A tyrosine exposed on a β-strand is the landmark of this site on YedL, an N-acetyltransferase from Bordetella, and both chains of the starting antibody Fv reach it. Nothing here has been measured: the structures and the binding outcomes are all computed predictions.

Target sequence: MELETAYWDGELVIAVQPREARMSHWIHAPRAWRSLDGQMLFDLTDSDWDLYGVSGDDEDCLVLALRRYPGAGPLVRLTIARGSLDMHLEGRSLPADDLLQQLQAWTDA

Starting Fv: VH: EVQLVESGGGVVQPGRSLRLSCAASGFTFSNRFMHWVRQAPGRGLEWVAVIDFGSGKTHYVDSVKGRFTISRDNSKNTLYLQMNSLRAEDTAVYFCASPKYPGDPNLEYWGQGTLVTVSS VL: DIQMTQSPSSLSASVGDRVTITCRASQSVEIYLNWYQQKPGKAPNLLIFAVDFLQSGVPSRFSGSGSGTEFTLTISSLQPEDFAAYYCLQTYSSSWTFGQGTRLEIK

Here is the predicted structure of the unmutated complex.
Amino acid sequence: MELETAYWDGELVIAVQPREARMSHWIHAPRAWRSLDGQMLFDLTDSDWDLYGVSGDDEDCLVLALRRYPGAGPLVRLTIARGSLDMHLEGRSLPADDLLQQLQAWTDA
Amino acid sequence: EVQLVESGGGVVQPGRSLRLSCAASGFTFSNRFMHWVRQAPGRGLEWVAVIDFGSGKTHYVDSVKGRFTISRDNSKNTLYLQMNSLRAEDTAVYFCASPKYPGDPNLEYWGQGTLVTVSS
Amino acid sequence: DIQMTQSPSSLSASVGDRVTITCRASQSVEIYLNWYQQKPGKAPNLLIFAVDFLQSGVPSRFSGSGSGTEFTLTISSLQPEDFAAYYCLQTYSSSWTFGQGTRLEIK
């Protein structure tokens, strides 16, 4: 079961695959795409990465708080620019389809 | 536009029952954890209960276990709190609250609350 | 249950002041710590989630820090609209706990 949220009048869609970890704390593996043509920005749905929260959704960028579950590691900030949908992981520009590799490197640091 | 509207508050005697409702609109109710949070007059916030959207599992603050039952009707977009064996210490404004995103713990949507007064 | 203790319980400050509010947990809550603001007669408003993630629409003068058992909310330059009650909330356990609150008043 995927749960979808649209941002910026439907320009960006983020879907999560929920699985239960605790009563008040579900794990939600995300994927995201451009609504107009379905172009995928990233797909983490087969990973241990959780979309813990979202901020900035009324601004010119969206900030996704990502967490690897299980673990007590720090949250990682993924920024997506309105319009261009350019992505930055902790301020560094991401190559296309590189998110999972960069997140793995973050975990190993 | 998101709205959470509580109803069912009122004045009741100790030992009696009340049922609160929270009508939700402007978001997908059926995939959100739903919470009750209360605030006694002039006092701080107290989390009361949660119900999940998948398994229907519930959790309660210890002071209400066995007396209060949280439930939901997804076909009516409505959250409920059945409050039995009411005590004076249950006097409070009761808020329903919801996260903005499915399953997250960050309560962004709040109703304006409904007042429950338990007194003789 | 995890106990959440805020300090101070109340605080008087002037516009432009830097204000710090502390929240202590009786056991580690890791990063599962939120901050709420509440104005009289209103519902609470989420300021910060996961210790230091600023909620959309919240001014950048608000910031959070800490981990484990000790957390702080900082307002770098107090504005008239910031006079309110502030609450921390742990969401680590299945039974959530607010701090008792901090009332911030105009001096």
């Amino acid at each position: 079961m995927e749960l979808e949220t649209a941002y910026w009048d439907g320009e960006l869609v983020i879907a999560v695959q929920p699985r239960e970890a605790r009563m008040s704390h579900w794990i939600h593996a995300p994927r995201a795409w451009r609504s107009l043509d379905g172009q995928m920005l990233f797909d983490l749905t087969d990973s241990d990465w959780d979309l813990y929260g979202v901020s900035g959704d009324d601004e010119d960028c969206l900030v996704l708080a990502l967490r690897r579950y299980p673990g007590a590691g720090p949250l990682v900030r993924l920024t997506i620019a309105r319009g261009s949908l350019d992505m930055h992981l902790e301020g560094r520009s991401l190559p296309a389809d590189d998110l999972l590799q960069q997140l793995q490197a973050w975990t190993d640091a | 536009e998101v709205q959470l509207v509580e109803s069912g508050g009122g004045v009741v005697q100790p030992g009696r029952s009340l049922r609160l409702s929270c009508a939700a609109s402007g978001f997908t109710f059926s995939n959100r954890f739903m919470h009750w949070v209360r605030q006694a007059p002039g006092r701080g916030l107290e989390w009361v209960a949660v119900i999940d959207f998948g398994s229907g599992k519930t959790h309660y603050v210890d002071s209400v276990k066995g007396r209060f039952t949280i439930s939901r009707d997804n076909s009516k977009n409505t959250l409920y709190l059945q409050m039995n064996s009411l005590r004076a210490e249950d006097t409070a404004v009761y808020f329903c609250a919801s996260p903005k995103y499915p399953g997250d713990p960050n309560l962004e949507y709040w109703g304006q609350g409904t007042l429950v007064t338990v007194s003789s | 249950d995890i106990q959440m203790t805020q300090s101070p319980s109340s605080l008087s400050a002037s516009v432009g002041d830097r204000v710090t509010i502390t929240c202590r947990a009786s056991q580690s809550v890791e990063i599962y710590l939120n901050w709420y603001q509440q104005k009289p007669g209103k519902a609470p408003n989420l300021l910060i989630f996961a210790v230091d993630f600023l909620q959309s629409g919240v001014p950048s003068r608000f910031s959070g820090s800490g981990s484990g058992t000790e957390f702080t909310l900082t307002i770098s330059s107090l504005q008239p609209e910031d006079f309110a009650a502030y609450y921390c909330l742990q969401t680590y356990s299945s039974s959530w706990t607010f701090g008792q609150g901090t009332r911030l008043e105009i001096k």

Numbering runs sequentially along each chain and follows no antibody scheme. Binder residues are marked heavy-chain or light-chain, and the landmark tyrosine is target Y52. Each mutant is made from the current lead and compared with it, beginning with the starting Fv.

The first mutant combines heavy-chain F33N and Y101H with light-chain Y32L. The phenylalanine rests against target M23, S24 and W26, the heavy-chain tyrosine against target V54, and the light-chain tyrosine touches target Y52 while hydrogen bonding to R67. When introduced together, these changes are predicted to impair binding severely. No reliable bound structure emerges, so contacts cannot show which replacement is responsible.

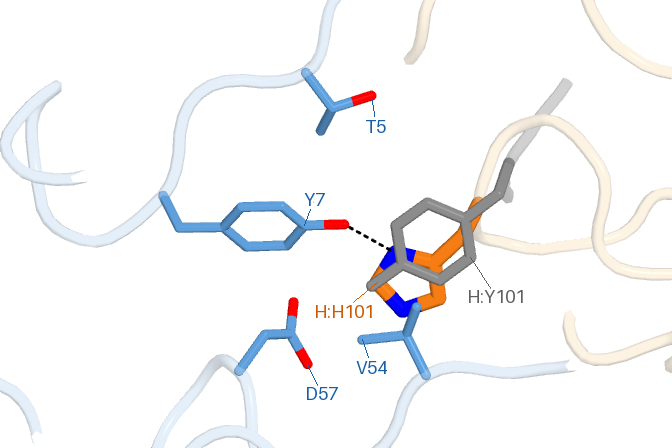
Heavy-chain Y101H is shown with the old side chain in gray, the new one in orange, and target T5, Y7, V54 and D57 in blue. Dashes in these pictures mark polar contacts in a single prediction; only those that persist from model to model count as bonds in the text.

Light-chain Y32L comes next with light-chain A50I and F53M. The original tyrosine and alanine both contact target Y52, and the phenylalanine covers target A65, L75 and R77. This mutant's affinity is estimated to be far below the current lead's. Its placement on the target is uncertain, though crowding beside Y52 or loss of the phenylalanine's broad face could be to blame.

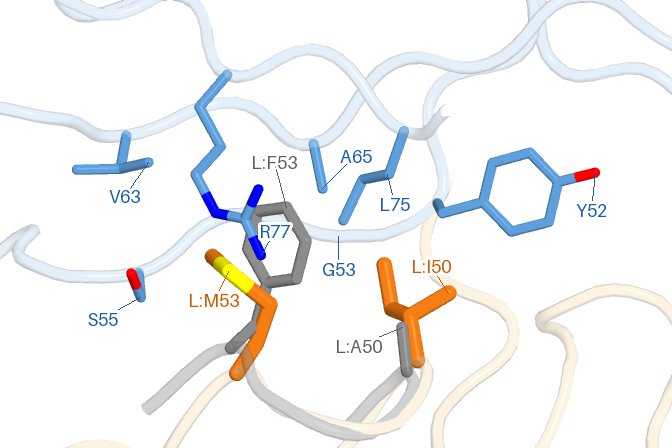
Light-chain F53M and A50I are shown near target Y52, A65, L75 and R77.

Another mutant carries heavy-chain F33I, D52R, K57R and G103R. The first three original residues all touch target M23, with the aspartate close to the like-charged E20 and the lysine forming a salt bridge to it. The glycine grazes target S24, W26 and H28. The prediction flags this set as probably much looser than the current lead. It yields no dependable pose, and three new arginines may simply bring too much bulk and charge.

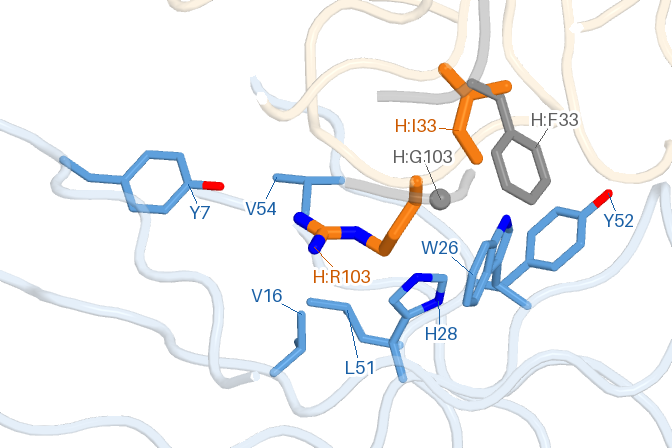
Heavy-chain G103R and F33I appear with target residues including V16, W26, H28 and L51.

Heavy-chain T58S and P102N are combined with light-chain F49Y and Y92G. The threonine and tyrosine have little or no target contact. The proline lies against target L3 and makes a backbone hydrogen bond to H28, while the framework phenylalanine spans target Y52 to S55. Carrying all four changes, the binder is expected to attach much less firmly. The complex cannot be modelled with confidence, but the two well-engaged positions are the natural suspects.

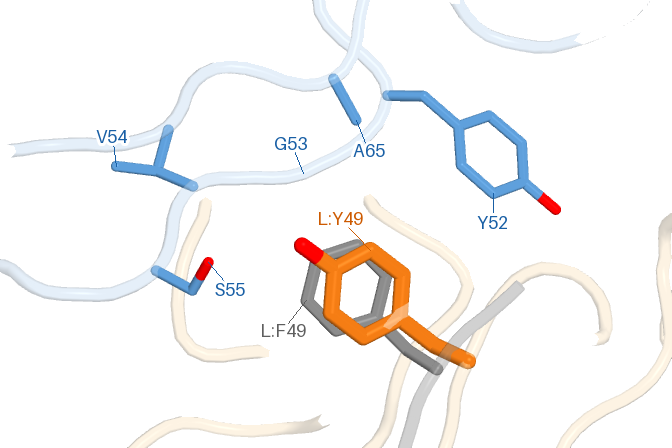
Light-chain F49Y is shown beside target Y52, G53, V54, S55 and A65.

Heavy-chain F53I, on its own, replaces a ring that leans on target W26. Here the model has the mutant binding about as tightly as the current lead. Isoleucine also reaches W26, suggesting that this contact does not require an aromatic partner.

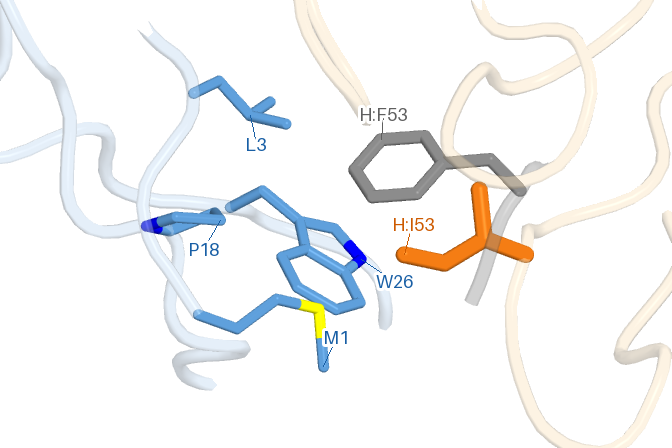
Heavy-chain F53I is shown among target M1, L3, P18 and W26.

Heavy-chain S55V alters a CDR-H2 serine that only brushes target E20. When introduced, it has no appreciable effect on predicted binding. The valine finds no lasting contact, as would fit a position at the rim of the interface.

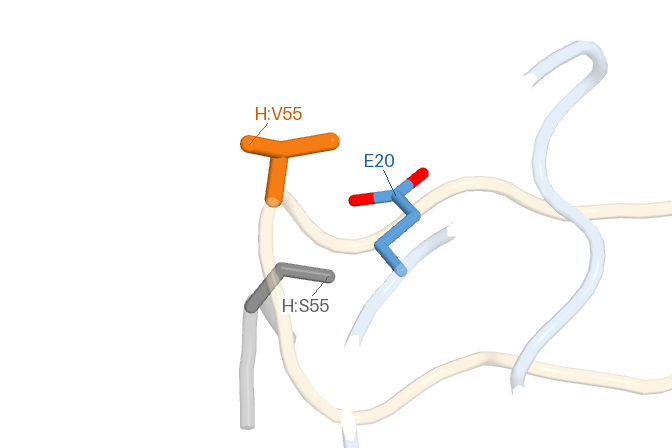
Heavy-chain S55V is shown with target E20.

Heavy-chain N31L replaces a CDR-H1 asparagine in faint contact with target L3. The estimated affinity is close to that of the current lead. Leucine meets target M1, heavy-chain F53 picks up target P18, and the backbone hydrogen bond to target H28 passes from heavy-chain P102 to G103. These rearrangements apparently bring no net benefit.

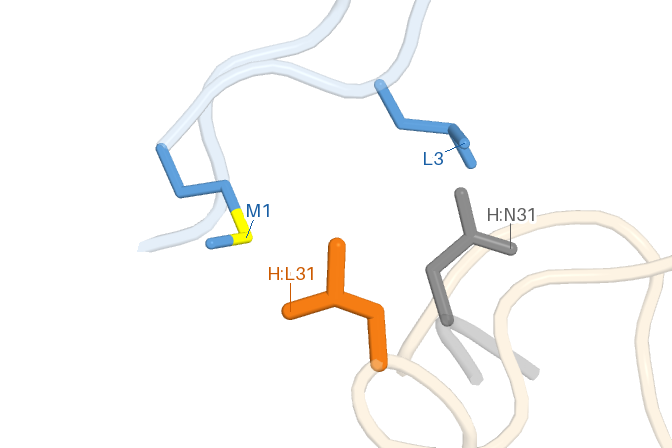
Heavy-chain N31L appears next to target M1 and L3.

Heavy-chain S55A removes the hydroxyl from the serine near target E20. In the prediction, this mutant is probably indistinguishable from the current lead. Alanine, like valine, holds no steady contact. Elsewhere, light-chain Y92 gains a backbone hydrogen bond to target H25, while heavy-chain F53 loses its packing against target W26 and heavy-chain P102 its bond to target H28, shifts that may offset one another.

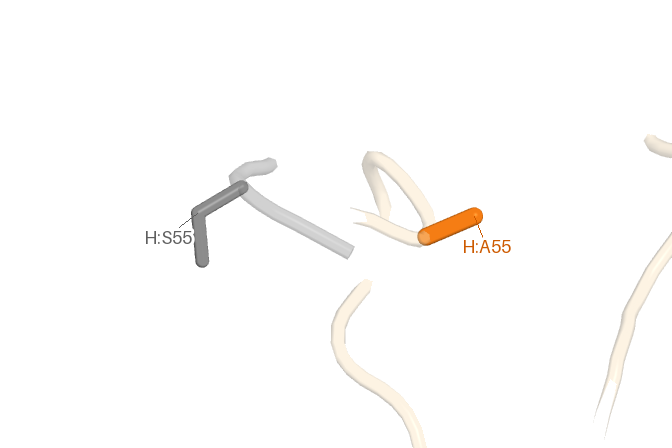
Heavy-chain S55A is shown with the old binder laid onto the new pose and no target residue near enough to draw.

Heavy-chain F53Y arrives with light-chain I31V and T91D. Beforehand, the phenylalanine contacts target W26, the isoleucine contacts L75, and the threonine only just reaches Y52. With these changes the binder is expected to attach more firmly, and it becomes the current lead. The new tyrosine keeps target W26 and hydrogen bonds to H28, the aspartate hydrogen bonds to target Y52, and the shorter valine largely releases L75. Heavy-chain D52 and K57 gain hydrogen bonds to target W26 and S24 respectively, while heavy-chain P102 loses its bond to H28. Supplying partners for the target's polar rings plausibly helps, although no single change can take the credit.

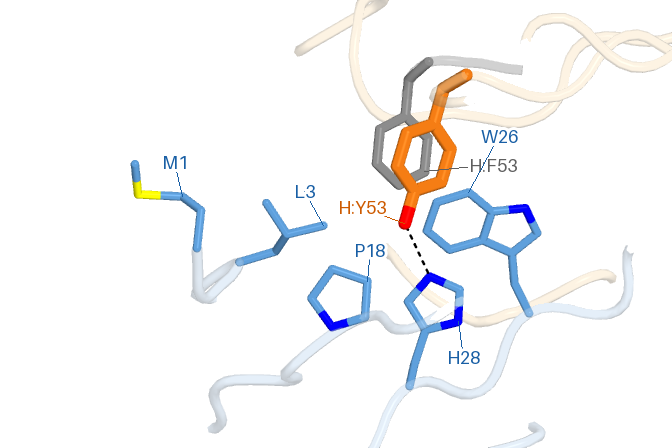
Heavy-chain F53Y is shown with target L3, P18, W26 and H28.

The next mutant has heavy-chain Y101F and G103S plus light-chain F53A. The tyrosine sits against target T5, Y7 and V54 and hydrogen bonds to D57, the glycine skims target H28, L51 and Y52, and the phenylalanine covers target V63, A65, L75 and R77. For this trio, computed binding is far looser, with no trustworthy pose. A lost hydrogen-bond donor, added bulk at the glycine and an uncovered hydrophobic patch are all possible causes.

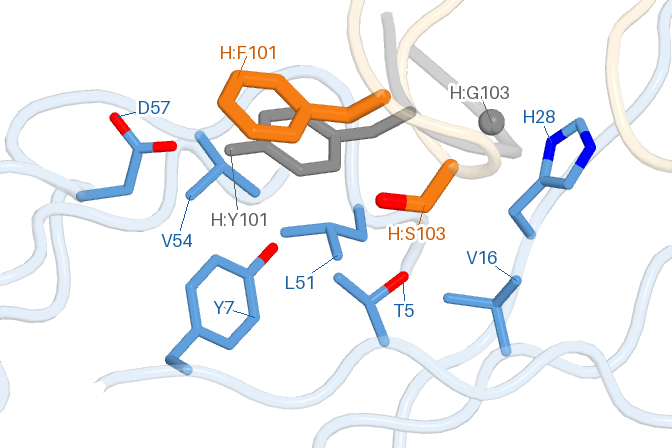
Heavy-chain Y101F and G103S appear with target residues including Y7, H28, L51 and D57.

Heavy-chain D104N is joined by light-chain V31T and D52L. The heavy-chain aspartate lies loosely along target Y52 to V54, the valine grazes target L75, and the light-chain aspartate forms a salt bridge with target R77. Together, the changes are predicted to impair binding greatly. All three new residues make only glancing contacts, and heavy-chain K57 lets go of target S24. Losing the R77 salt bridge is the likeliest cost, though it is not tested alone.

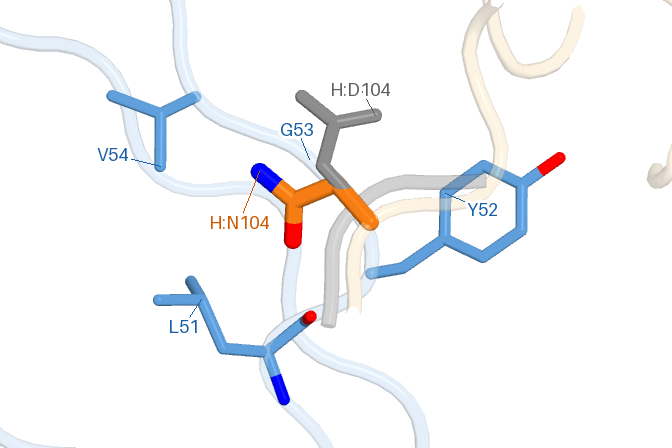
Heavy-chain D104N is shown along target L51, Y52, G53 and V54.

Heavy-chain D104T changes only that CDR-H3 aspartate, with its marginal contact to target Y52, G53 and V54. Its affinity is estimated to be higher than the current lead's, and the change is carried forward. Threonine settles against target Y52 and G53, although light-chain S56 loses its hydrogen bonds to target D57. Asparagine removes the charge without making this contact, so threonine's branched shape and methyl group probably suit the strand.

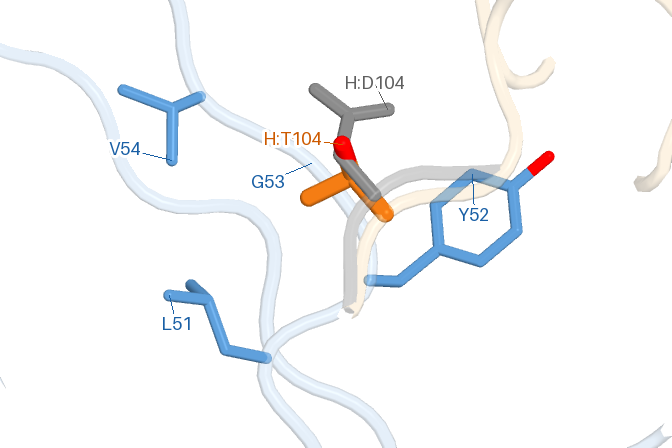
Heavy-chain D104T is shown beside target L51, Y52, G53 and V54.

Heavy-chain G103D puts a side chain on the neighboring glycine, which lightly touches target H28 and L51. The prediction marks it as probably far looser than the current lead. The aspartate presses against target V16, H28 and L51, so extra contact is no guarantee of benefit. It likely forces bulk and a poorly solvated charge into a tight, partly hydrophobic space. The earlier arginine and serine mutants are consistent with a need for glycine.

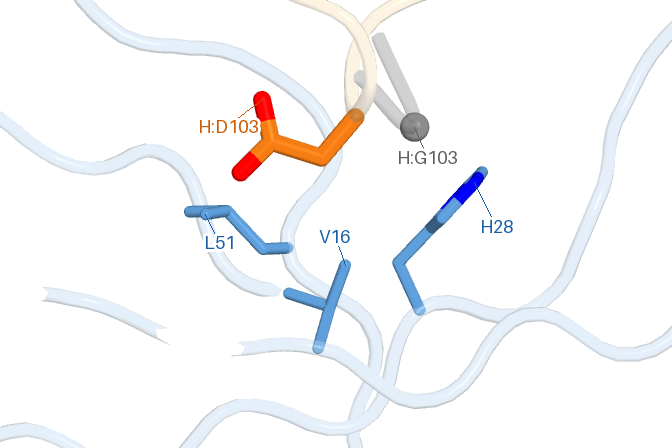
Heavy-chain G103D is shown with target V16, H28 and L51.

Heavy-chain G54L and Y101H are tried with light-chain Q55A. The glycine scarcely reaches target W26, the tyrosine contacts target T5, Y7 and V54 and bonds to D57, and the glutamine brushes target V54 and S55. Carrying these, the binder is predicted to hold more firmly, and it becomes the current lead. Leucine lies against target P18 and W26, histidine hydrogen bonds to Y7 while touching V54 and D57, and alanine stays peripheral. Hydrogen bonds also form from the heavy-chain G103 backbone to target H28, heavy-chain N106 to target Y52, and light-chain S56 to target D57. The added hydrophobic cover and polar contacts may both contribute.

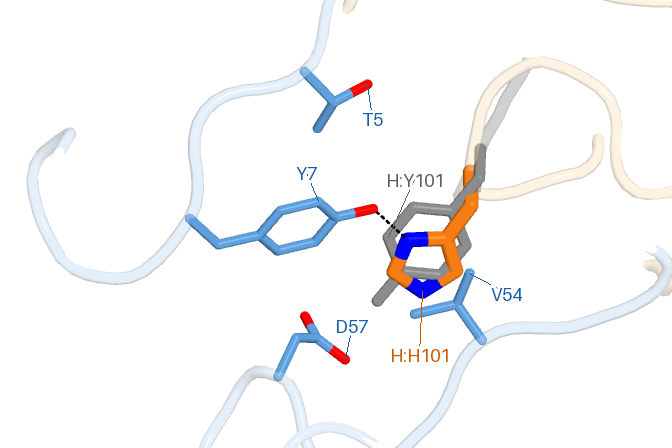
Heavy-chain Y101H appears among target T5, Y7, V54 and D57.

Heavy-chain P102L replaces the proline resting on target L3. As modelled, the mutant binds much like the current lead, so proline stays. Leucine keeps L3 and adds target E4, and heavy-chain H101 gains a hydrogen bond to target D57. The contacts do not explain why these additions bring no gain.

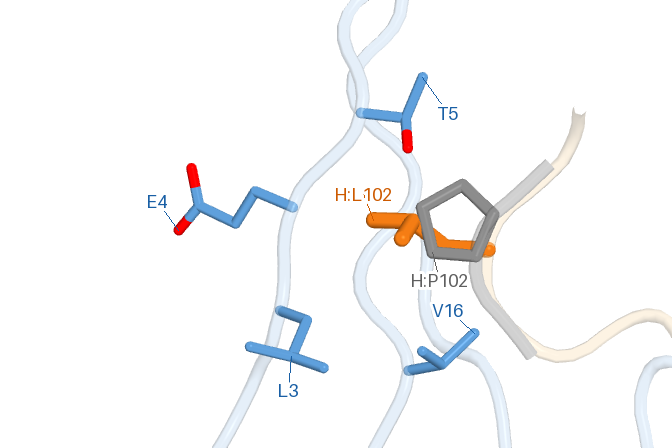
Heavy-chain P102L is shown near target L3, E4, T5 and V16.

Heavy-chain F33D and N106L are combined with light-chain V29I and Y32L. The phenylalanine touches target W26, the asparagine hydrogen bonds to Y52, and the valine has no stable contact. The tyrosine lies against target Y52, R67 and L75 and bonds to R67. When introduced together, the changes improve predicted binding, and all four are kept. Both leucines meet target Y52, while the aspartate and isoleucine make no steady contact. Light-chain E30 gains a salt bridge to target R67, and heavy-chain K57 loses its own to target E20. Nonpolar packing around Y52 and the new charge pair plausibly outweigh the losses. Light-chain Y32L, like heavy-chain Y101H, also occurs among the rejected mutants, so a poor combination does not condemn each of its members.

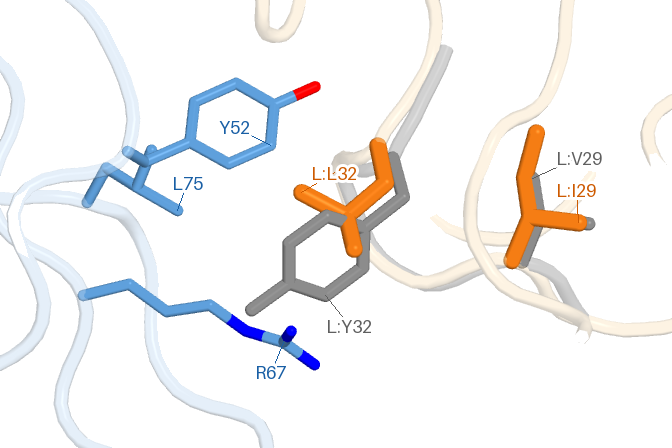
Light-chain Y32L and V29I are shown with target Y52, R67 and L75.

Heavy-chain N31F comes with light-chain L32P, D52Q and F53L. The asparagine contacts target L3 and the leucine Y52. The aspartate holds target R77 through a salt bridge and a backbone hydrogen bond, and the phenylalanine covers V63, A65, L75 and R77. Estimated affinity is lower than the current lead's. The first two positions keep their partners, but glutamine disengages and the new leucine only skims target A65 and R77. Light-chain E30 also loses its salt bridge, and light-chain F49 its contact with target V54. A weakened CDR-L2 grip is the probable cause.

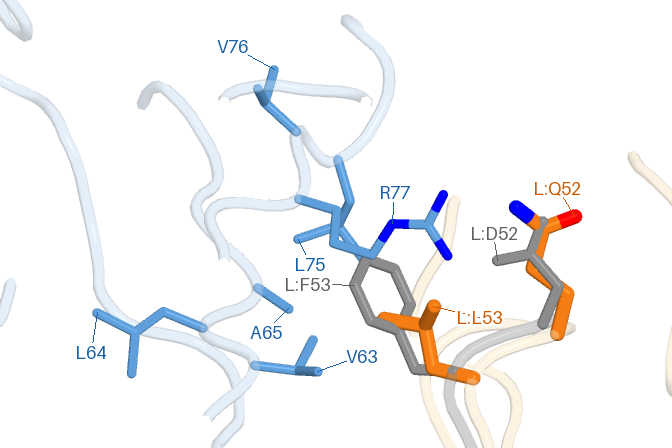
Light-chain F53L and D52Q appear with target residues including V63, A65, L75 and R77.

The best design overall carries heavy-chain F33D, F53Y, G54L, Y101H, D104T and N106L, with light-chain V29I, I31V, Y32L, Q55A and T91D. It is predicted to bind far better than the starting Fv, through a confidently modelled interface.

Final Fv: VH: EVQLVESGGGVVQPGRSLRLSCAASGFTFSNRDMHWVRQAPGRGLEWVAVIDYLSGKTHYVDSVKGRFTISRDNSKNTLYLQMNSLRAEDTAVYFCASPKHPGTPLLEYWGQGTLVTVSS VL: DIQMTQSPSSLSASVGDRVTITCRASQSIEVLLNWYQQKPGKAPNLLIFAVDFLASGVPSRFSGSGSGTEFTLTISSLQPEDFAAYYCLQDYSSSWTFGQGTRLEIK

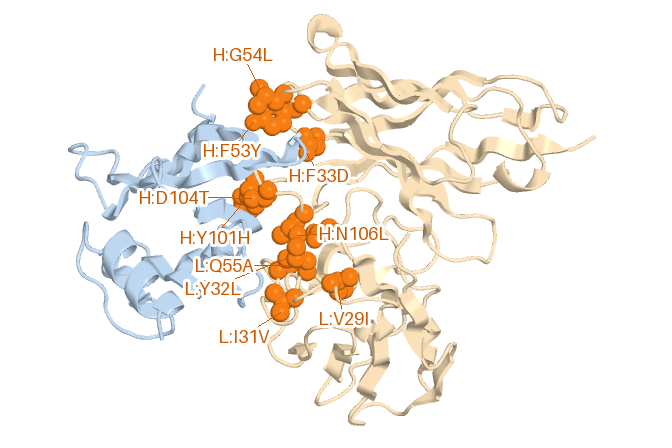
The whole final complex is shown with the target in pale blue, the binder in pale orange, and side chains that differ from the start as orange spheres.

The predictions favor a binder that encloses target Y52. Heavy-chain T104, P105 and L106 and light-chain L32, F49 and A50 offer nonpolar surface to its ring, while light-chain N34 and D91 supply hydrogen bonds. On one flank, the favored arrangement has a hydrogen-bonding aromatic at heavy-chain 53 for target L3 and H28, a hydrophobic residue at heavy-chain 54 for target P18 and W26, and a polar ring at heavy-chain 101 for target Y7 and D57. On the other, light-chain F53 covers target V63, A65 and L75. Complementary charges line the edge, pairing light-chain D52 with target R77, light-chain E30 with target R67, and heavy-chain K100 with target D57.

The predictions argue against a side chain at heavy-chain G103, a smaller residue at light-chain F53, and removal of the charge at light-chain D52, while the changes tried singly at heavy-chain 31, 55 and 102 offer little. Only the gain from threonine at heavy-chain 104 and the penalty for aspartate at heavy-chain 103 are isolated by single changes. The other preferences are inferred from combined changes and modelled contacts.